User: Which surface of the target does this nanobody cover? The target is an antibiotic biosynthesis monooxygenase from Gammaproteobacteria.

Target sequence: MSAPDTPLVFYVKLQVKPERVQDWLDALHTLVDRMADEPAFVSCDLHRDAQDPTLFTLYERWNEASVEDFLAHQSTDYRAAYDALLPELLQRPREPQVLELLQSWR

Starting nanobody: EVQLVESGGGLVQAGGFLRLSCELRGSISNIILSAWFRQAPGKEREFVAGMDQNGNTIEFVKGRFTISRDNAKSTVYLQMSSLKPEDTAIYFCARLFYEYSGGHISEEYYWGRGTQVTVSS

A model of the two together, with the target as the first chain:
């Protein structure tokens, strides 16, 4: 199976409870270590906001043909484990944005 | 109208057993996780157990609490064994679901009203 030339891109902002930042980072690392073994996984960049130490962003790239195909593949035990923790760790629910890659410069 | 109805709570002696039930009345599209949370007095609500649509389970009270489901009845169960006084809490049933519209994905928990479990020493 060949990868698409233009991966599916997600931008996810997460507002973490100040006292739970390390717990969230640990949970995220566990999740992403497992996601990285999936055939469709391309990359995941984690950043912390330069001003707000509790605000983080993820840029995820996936070789999926559509958002619907991506969403159909999200039932895994390690995702369930991560999802289970989020109400306890986050100040508010995350809200992923779906992005379309238009152009890259190197 | 969507409703989550918990049952099976009550007073039980330490070392005892309870089985909680959570029936979904109505329908929710795109369920990610069917779950149980609990909240003890003065504490934050915490995850207990969950099951995704593929039947994968996550159980934080390992060896004592087991989640199962009956899809024909739209019901999820929590089998609680070897109960301890520290298990005393209000137990909430929940469904995590998503909606995708307008280029945005939103994920939310729909919560039941909870059922009290009290474990006496």

Expert: It covers a helical stretch of the target, roughly V67 to P87, and the neighbouring loop and strand from R94 to V98. The surface mixes nonpolar side chains with charged ones such as D77, D83 and R94. Numbering is sequential along each chain and follows no antibody scheme. All structures and binding changes here are computed, not measured. Each candidate is compared with the incumbent, the best design so far.

User: Does the binder substitution Y100H favour or disfavour binding?

Expert: It is predicted to disfavour binding. In CDR3, Y100 rests against the target's V67 and V98. With histidine, the complex cannot be modelled reliably. A smaller, more polar ring may cover those valines less well.

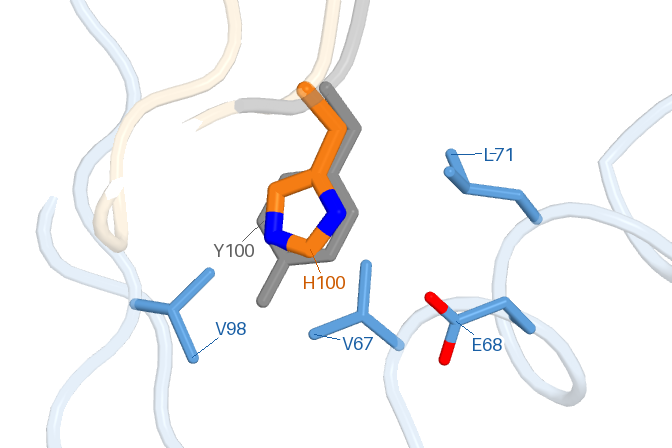
Y100H near target V67, E68, L71 and V98, with the old side chain gray, the new one orange and target residues blue. The close-ups each come from a single predicted structure, whose polar contacts are dashed; the text counts only contacts that most of the models share.

User: What happens to binding when the binder carries E107D?

Expert: Binding probably improves, and this candidate becomes the incumbent. Both acids at this CDR3 position form a salt bridge with the target's R94, but aspartate is one carbon shorter, which may reseat the loop. The binder gains packing from Y100 to target E68, I105 to L71, and W111 to P87. It loses Y100's contact with target V98 and backbone hydrogen bonds to V98 and P96, so the net gain is hard to assign to one contact.

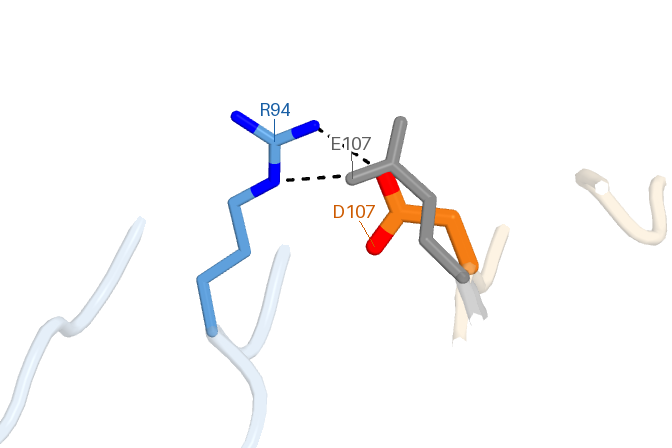
E107D beside target R94.

User: Would adding T57Y be preferred over the incumbent?

Expert: No, the incumbent is predicted to bind better. Neither threonine nor tyrosine at this CDR2 position makes lasting contact with the target, so the contacts leave the decline unexplained.

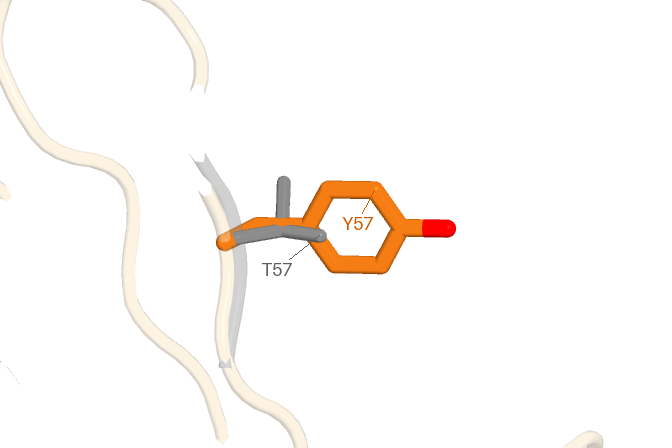
T57Y, with no target residue near enough to draw.

User: Can you tell me whether D52S damages the interface?

Expert: Yes, binding likely suffers badly. D52, in CDR2, only grazes the target's S75 and T76, while serine brushes A80 instead. CDR3 regains some contacts with target Q97 and V98, to no net benefit. The contacts hardly account for so large a loss; perhaps serine is too short to support the local shape of CDR2.

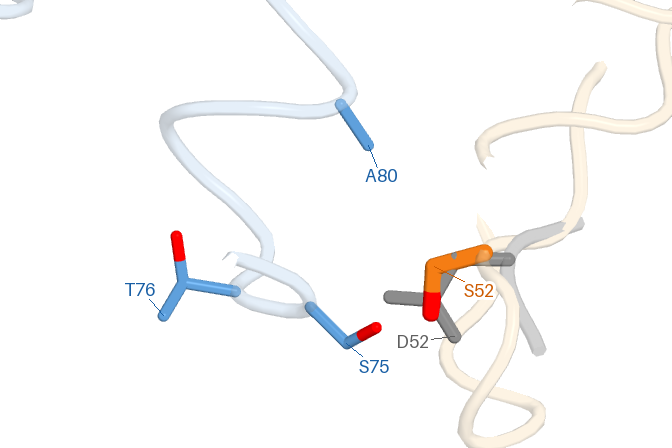
D52S near target S75, T76 and A80.

User: Is Y100D favourable or unfavourable?

Expert: Strongly unfavourable, by prediction. The incumbent's Y100 lies against the target's V67 and E68, whereas the aspartate candidate has no dependable binding arrangement. Removing the ring and placing a negative charge near that glutamate could both contribute.

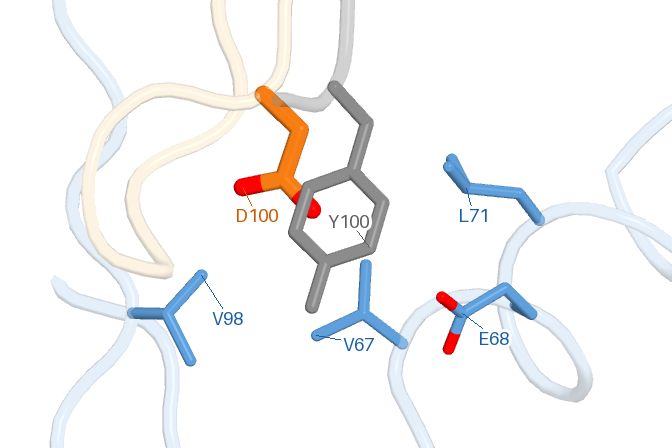
Y100D laid onto the incumbent's pose, near target V67, E68, L71 and V98.

User: How does binding respond to N54K?

Expert: It probably deteriorates sharply. N54, in CDR2, sits against the target's S75 and hydrogen-bonds to its backbone. With lysine, the binder's placement becomes uncertain. A short amide seems suited to this close approach, which a long, charged chain would struggle to reproduce.

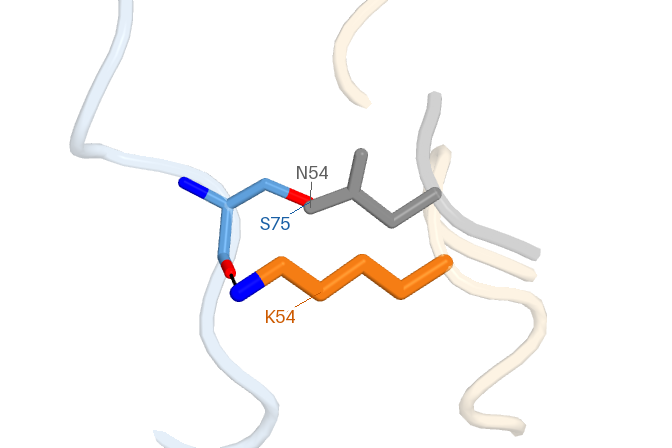
N54K beside target S75.

User: Would I105E engage the target better than the incumbent does?

Expert: No, the incumbent is expected to bind far better. Its I105, in CDR3, nestles among the target's L71, P96 and V98. Glutamate yields no trustworthy model of the complex, plausibly because a charge pays heavily for leaving water to enter such nonpolar surroundings.

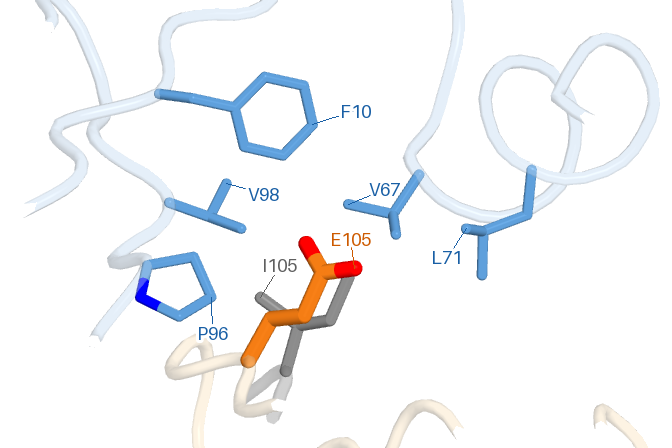
I105E among target F10, V67, L71, P96 and V98.

User: Does Y98K harm the interface?

Expert: Yes, binding likely suffers a great deal. Y98, in CDR3, leans on the target's L71. Lysine keeps that contact and adds a salt bridge to target D83, but also brings its positive charge close to R94. Elsewhere, the binder regains contacts with target Q97 and V98 while losing Y100's with E68 and W111's with P87. Repulsion and the missing ring may outweigh the new salt bridge, so a charge must be judged against all its neighbours.

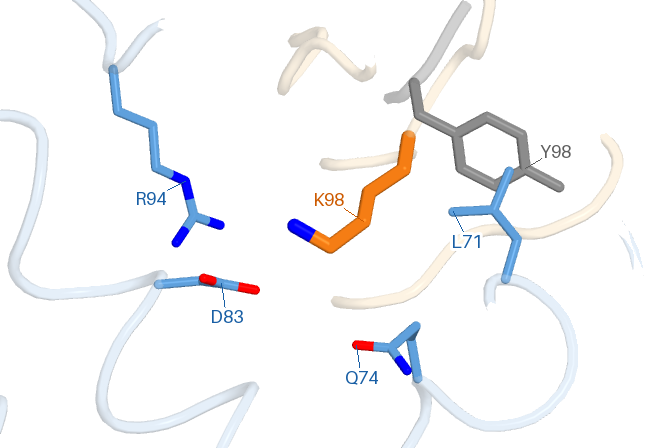
Y98K among target L71, Q74, D83 and R94.

User: Does L33Y help or hinder binding?

Expert: It is predicted to hinder it severely. L33, in CDR1, rests on the target's A84, and with tyrosine no convincing pose emerges. An alanine lets the binder come close to the helix, possibly leaving too little room for an aromatic ring.

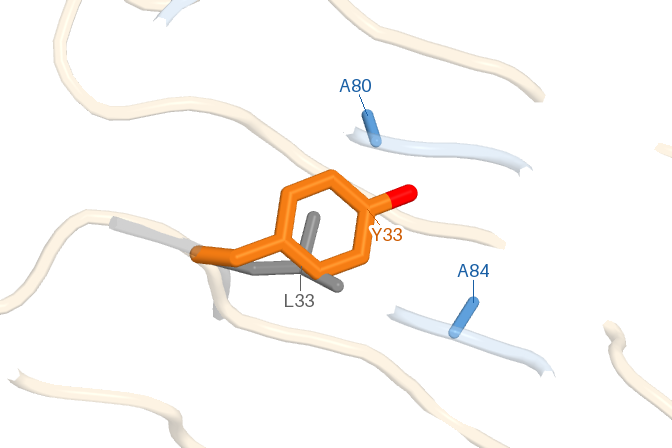
L33Y near target A80 and A84.

User: What becomes of binding with Y100V?

Expert: It probably weakens. Valine gives up tyrosine's packing on the target's V67 and E68 and only skims L71, although the binder's I105 now reaches V67. Taken with histidine and aspartate, this suggests that position 100 needs tyrosine's size and reach, and that being nonpolar is not enough.

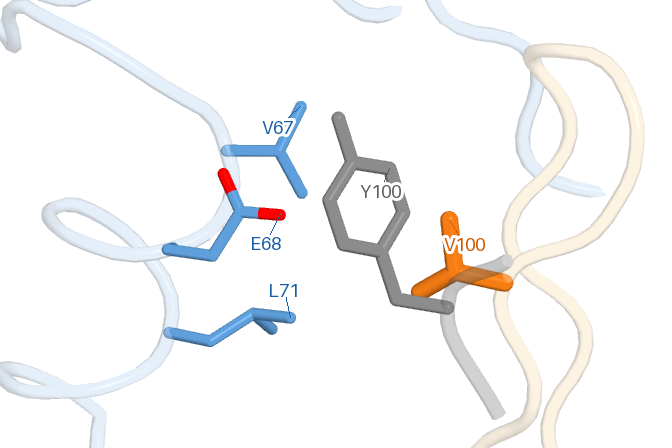
Y100V near target V67, E68 and L71.

User: Would I58K be preferred to the incumbent?

Expert: No, the incumbent is predicted to bind much better. I58, in CDR2, covers the target's A80 and A81, while the lysine candidate cannot be placed with confidence. Target D77 is nearby, but the two alanines seem to call for a nonpolar partner.

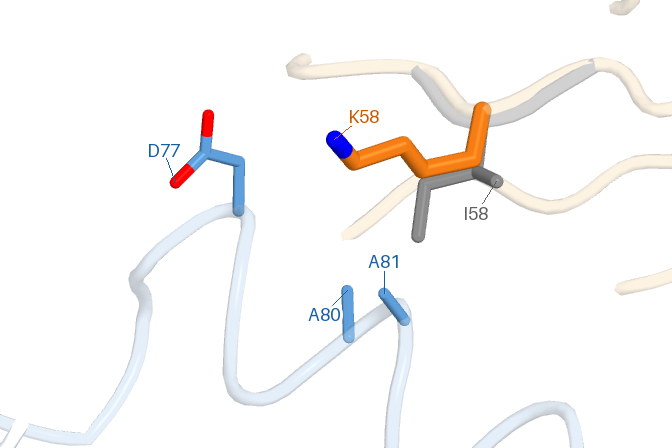
I58K laid onto the incumbent's pose, near target D77, A80 and A81.

User: Can you say whether D107G damages the interface?

Expert: Yes, binding likely suffers. Glycine removes the salt bridge to the target's R94 and has no stable contact of its own. The binder's Y98 picks up a hydrogen bond to R94, I105 trades target L71 for V67, and L33 leaves A84. The new hydrogen bond apparently cannot make up for the charge pair and the lost packing.

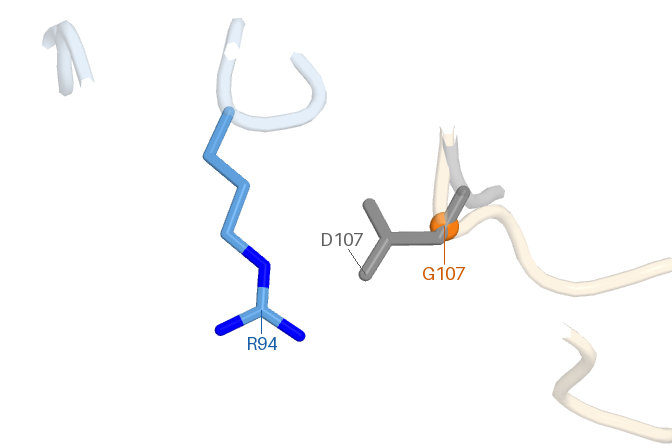
D107G beside target R94.

User: Does Y109K favour or disfavour binding?

Expert: It strongly disfavours binding in the prediction. Y109, in CDR3, lies against the target's P87 and hydrogen-bonds to the backbone of D83. With lysine, the modelled complex is unreliable. Aromatic rings pack well against proline, and a flexible lysine probably cannot supply that flat face.

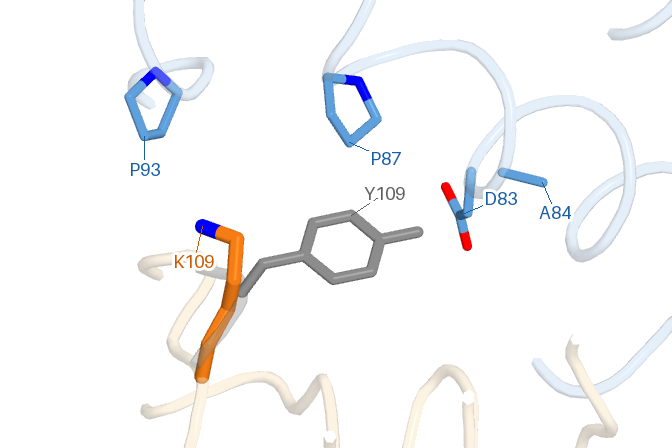
Y109K near target D83, A84, P87 and P93.

User: What happens to binding with I105L?

Expert: It probably deteriorates. Leucine retains isoleucine's contacts with the target's L71, P96 and V98 and even adds F10, so the contacts alone do not explain the result. Isoleucine branches closer to the backbone, which may suit the shape of the site or steady the loop.

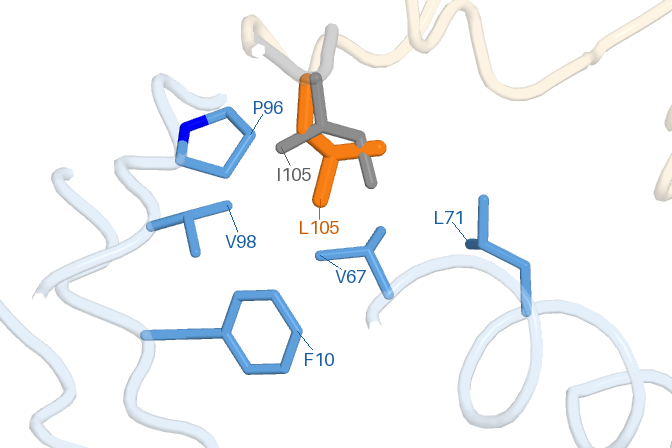
I105L among target F10, V67, L71, P96 and V98.

User: Would I32Y be preferred over the incumbent?

Expert: Yes, it is predicted to bind far better, and it becomes the incumbent, keeping E107D. I32, in CDR1, scarcely reaches the target's D83. Tyrosine packs against D83 and hydrogen-bonds to R94, so its length and hydroxyl seem to put an underused position to work. The binder also gains packing from L33 to target D83, D52 to S75, and N56 to D77. It gives up L96's packing and Y109's hydrogen bond at target D83, along with I105's contact with L71.

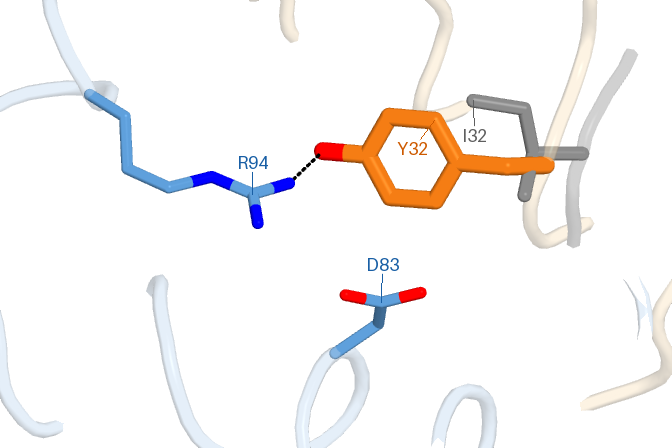
I32Y beside target D83 and R94.

User: Is D107I damaging to the interface?

Expert: Yes, binding likely suffers greatly. In the incumbent, D107 packs against the target's P93 and R94, forming both a salt bridge and a hydrogen bond to R94's backbone. Isoleucine only grazes target D83 and R94, and the binder shifts. Its Y32 switches hydrogen-bond partners from R94 to D83, and L33 loses target D83 and A84, while I58 and Y100 gain contacts with target D77 and V98. As with glycine, the result suggests that an acid here helps anchor the binder.

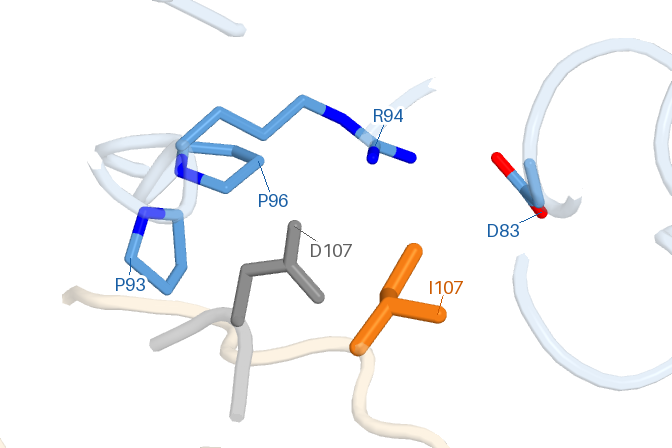
D107I near target D83, P93, R94 and P96.

User: Does D52N work for or against binding?

Expert: It is predicted to do neither, so the incumbent stays. D52 now rests on the target's S75, while asparagine hydrogen-bonds to the backbone of T76. Since this similarly sized amide is tolerated and serine fared badly in the earlier design, size and shape may matter more here than charge.

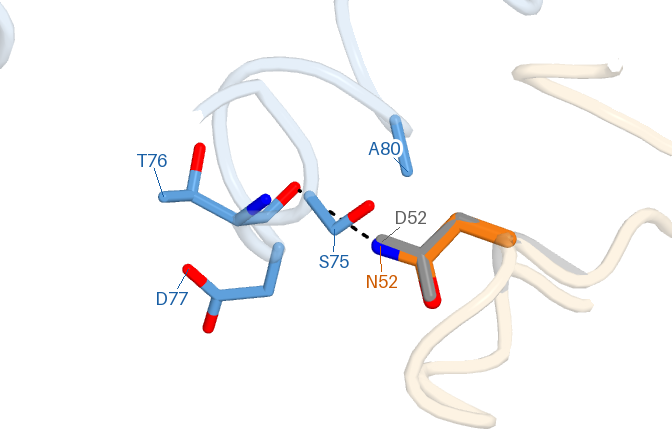
D52N near target S75, T76, D77 and A80.

User: Which design is best overall, and what does this target want from a binder?

Expert: The best is I32Y/E107D, which has a confidently modelled interface and is predicted to bind far better than the starting nanobody.

Final sequence: EVQLVESGGGLVQAGGFLRLSCELRGSISNIYLSAWFRQAPGKEREFVAGMDQNGNTIEFVKGRFTISRDNAKSTVYLQMSSLKPEDTAIYFCARLFYEYSGGHISDEYYWGRGTQVTVSS

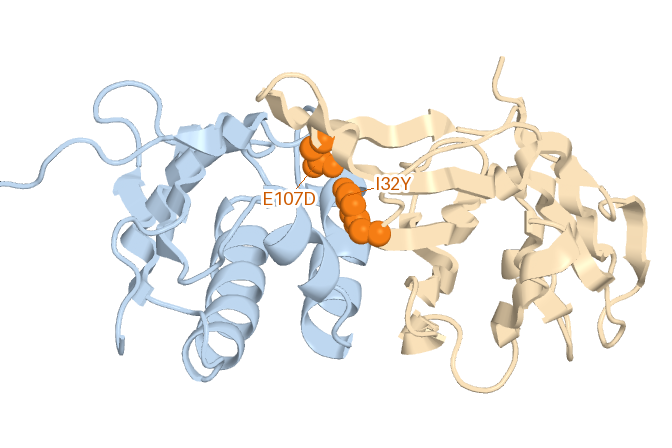
The whole final complex, with the target pale blue, the binder pale orange and the side chains that differ from the start as orange spheres.

The predictions favour surrounding the target's R94 with a short acid at binder position 107 and hydrogen-bonding tyrosines at 32 and 98. They also favour tyrosine at 100, against target V67 and E68, and at 109, against P87 and P93. The binder's F37, F47, F60, L96 and W111 add packing around target A84, L85 and P87, though no candidate tests them.

Other nonpolar patches appear to want aliphatic side chains that fit closely: leucine at binder position 33 against target A84, isoleucine at 58 over A80 and A81, and isoleucine at 105 along the strand from P96 to V98. Near target S75 and T76, the predictions favour asparagine at binder position 54 and either aspartate or asparagine at 52.

They argue against putting charges in place of the binder's packing residues, swapping N54 for lysine, shrinking 52 or 100, placing tyrosine at 33 or 57, and removing the acid at 107. An extra contact or salt bridge is not enough if the side chain suits its surroundings less well.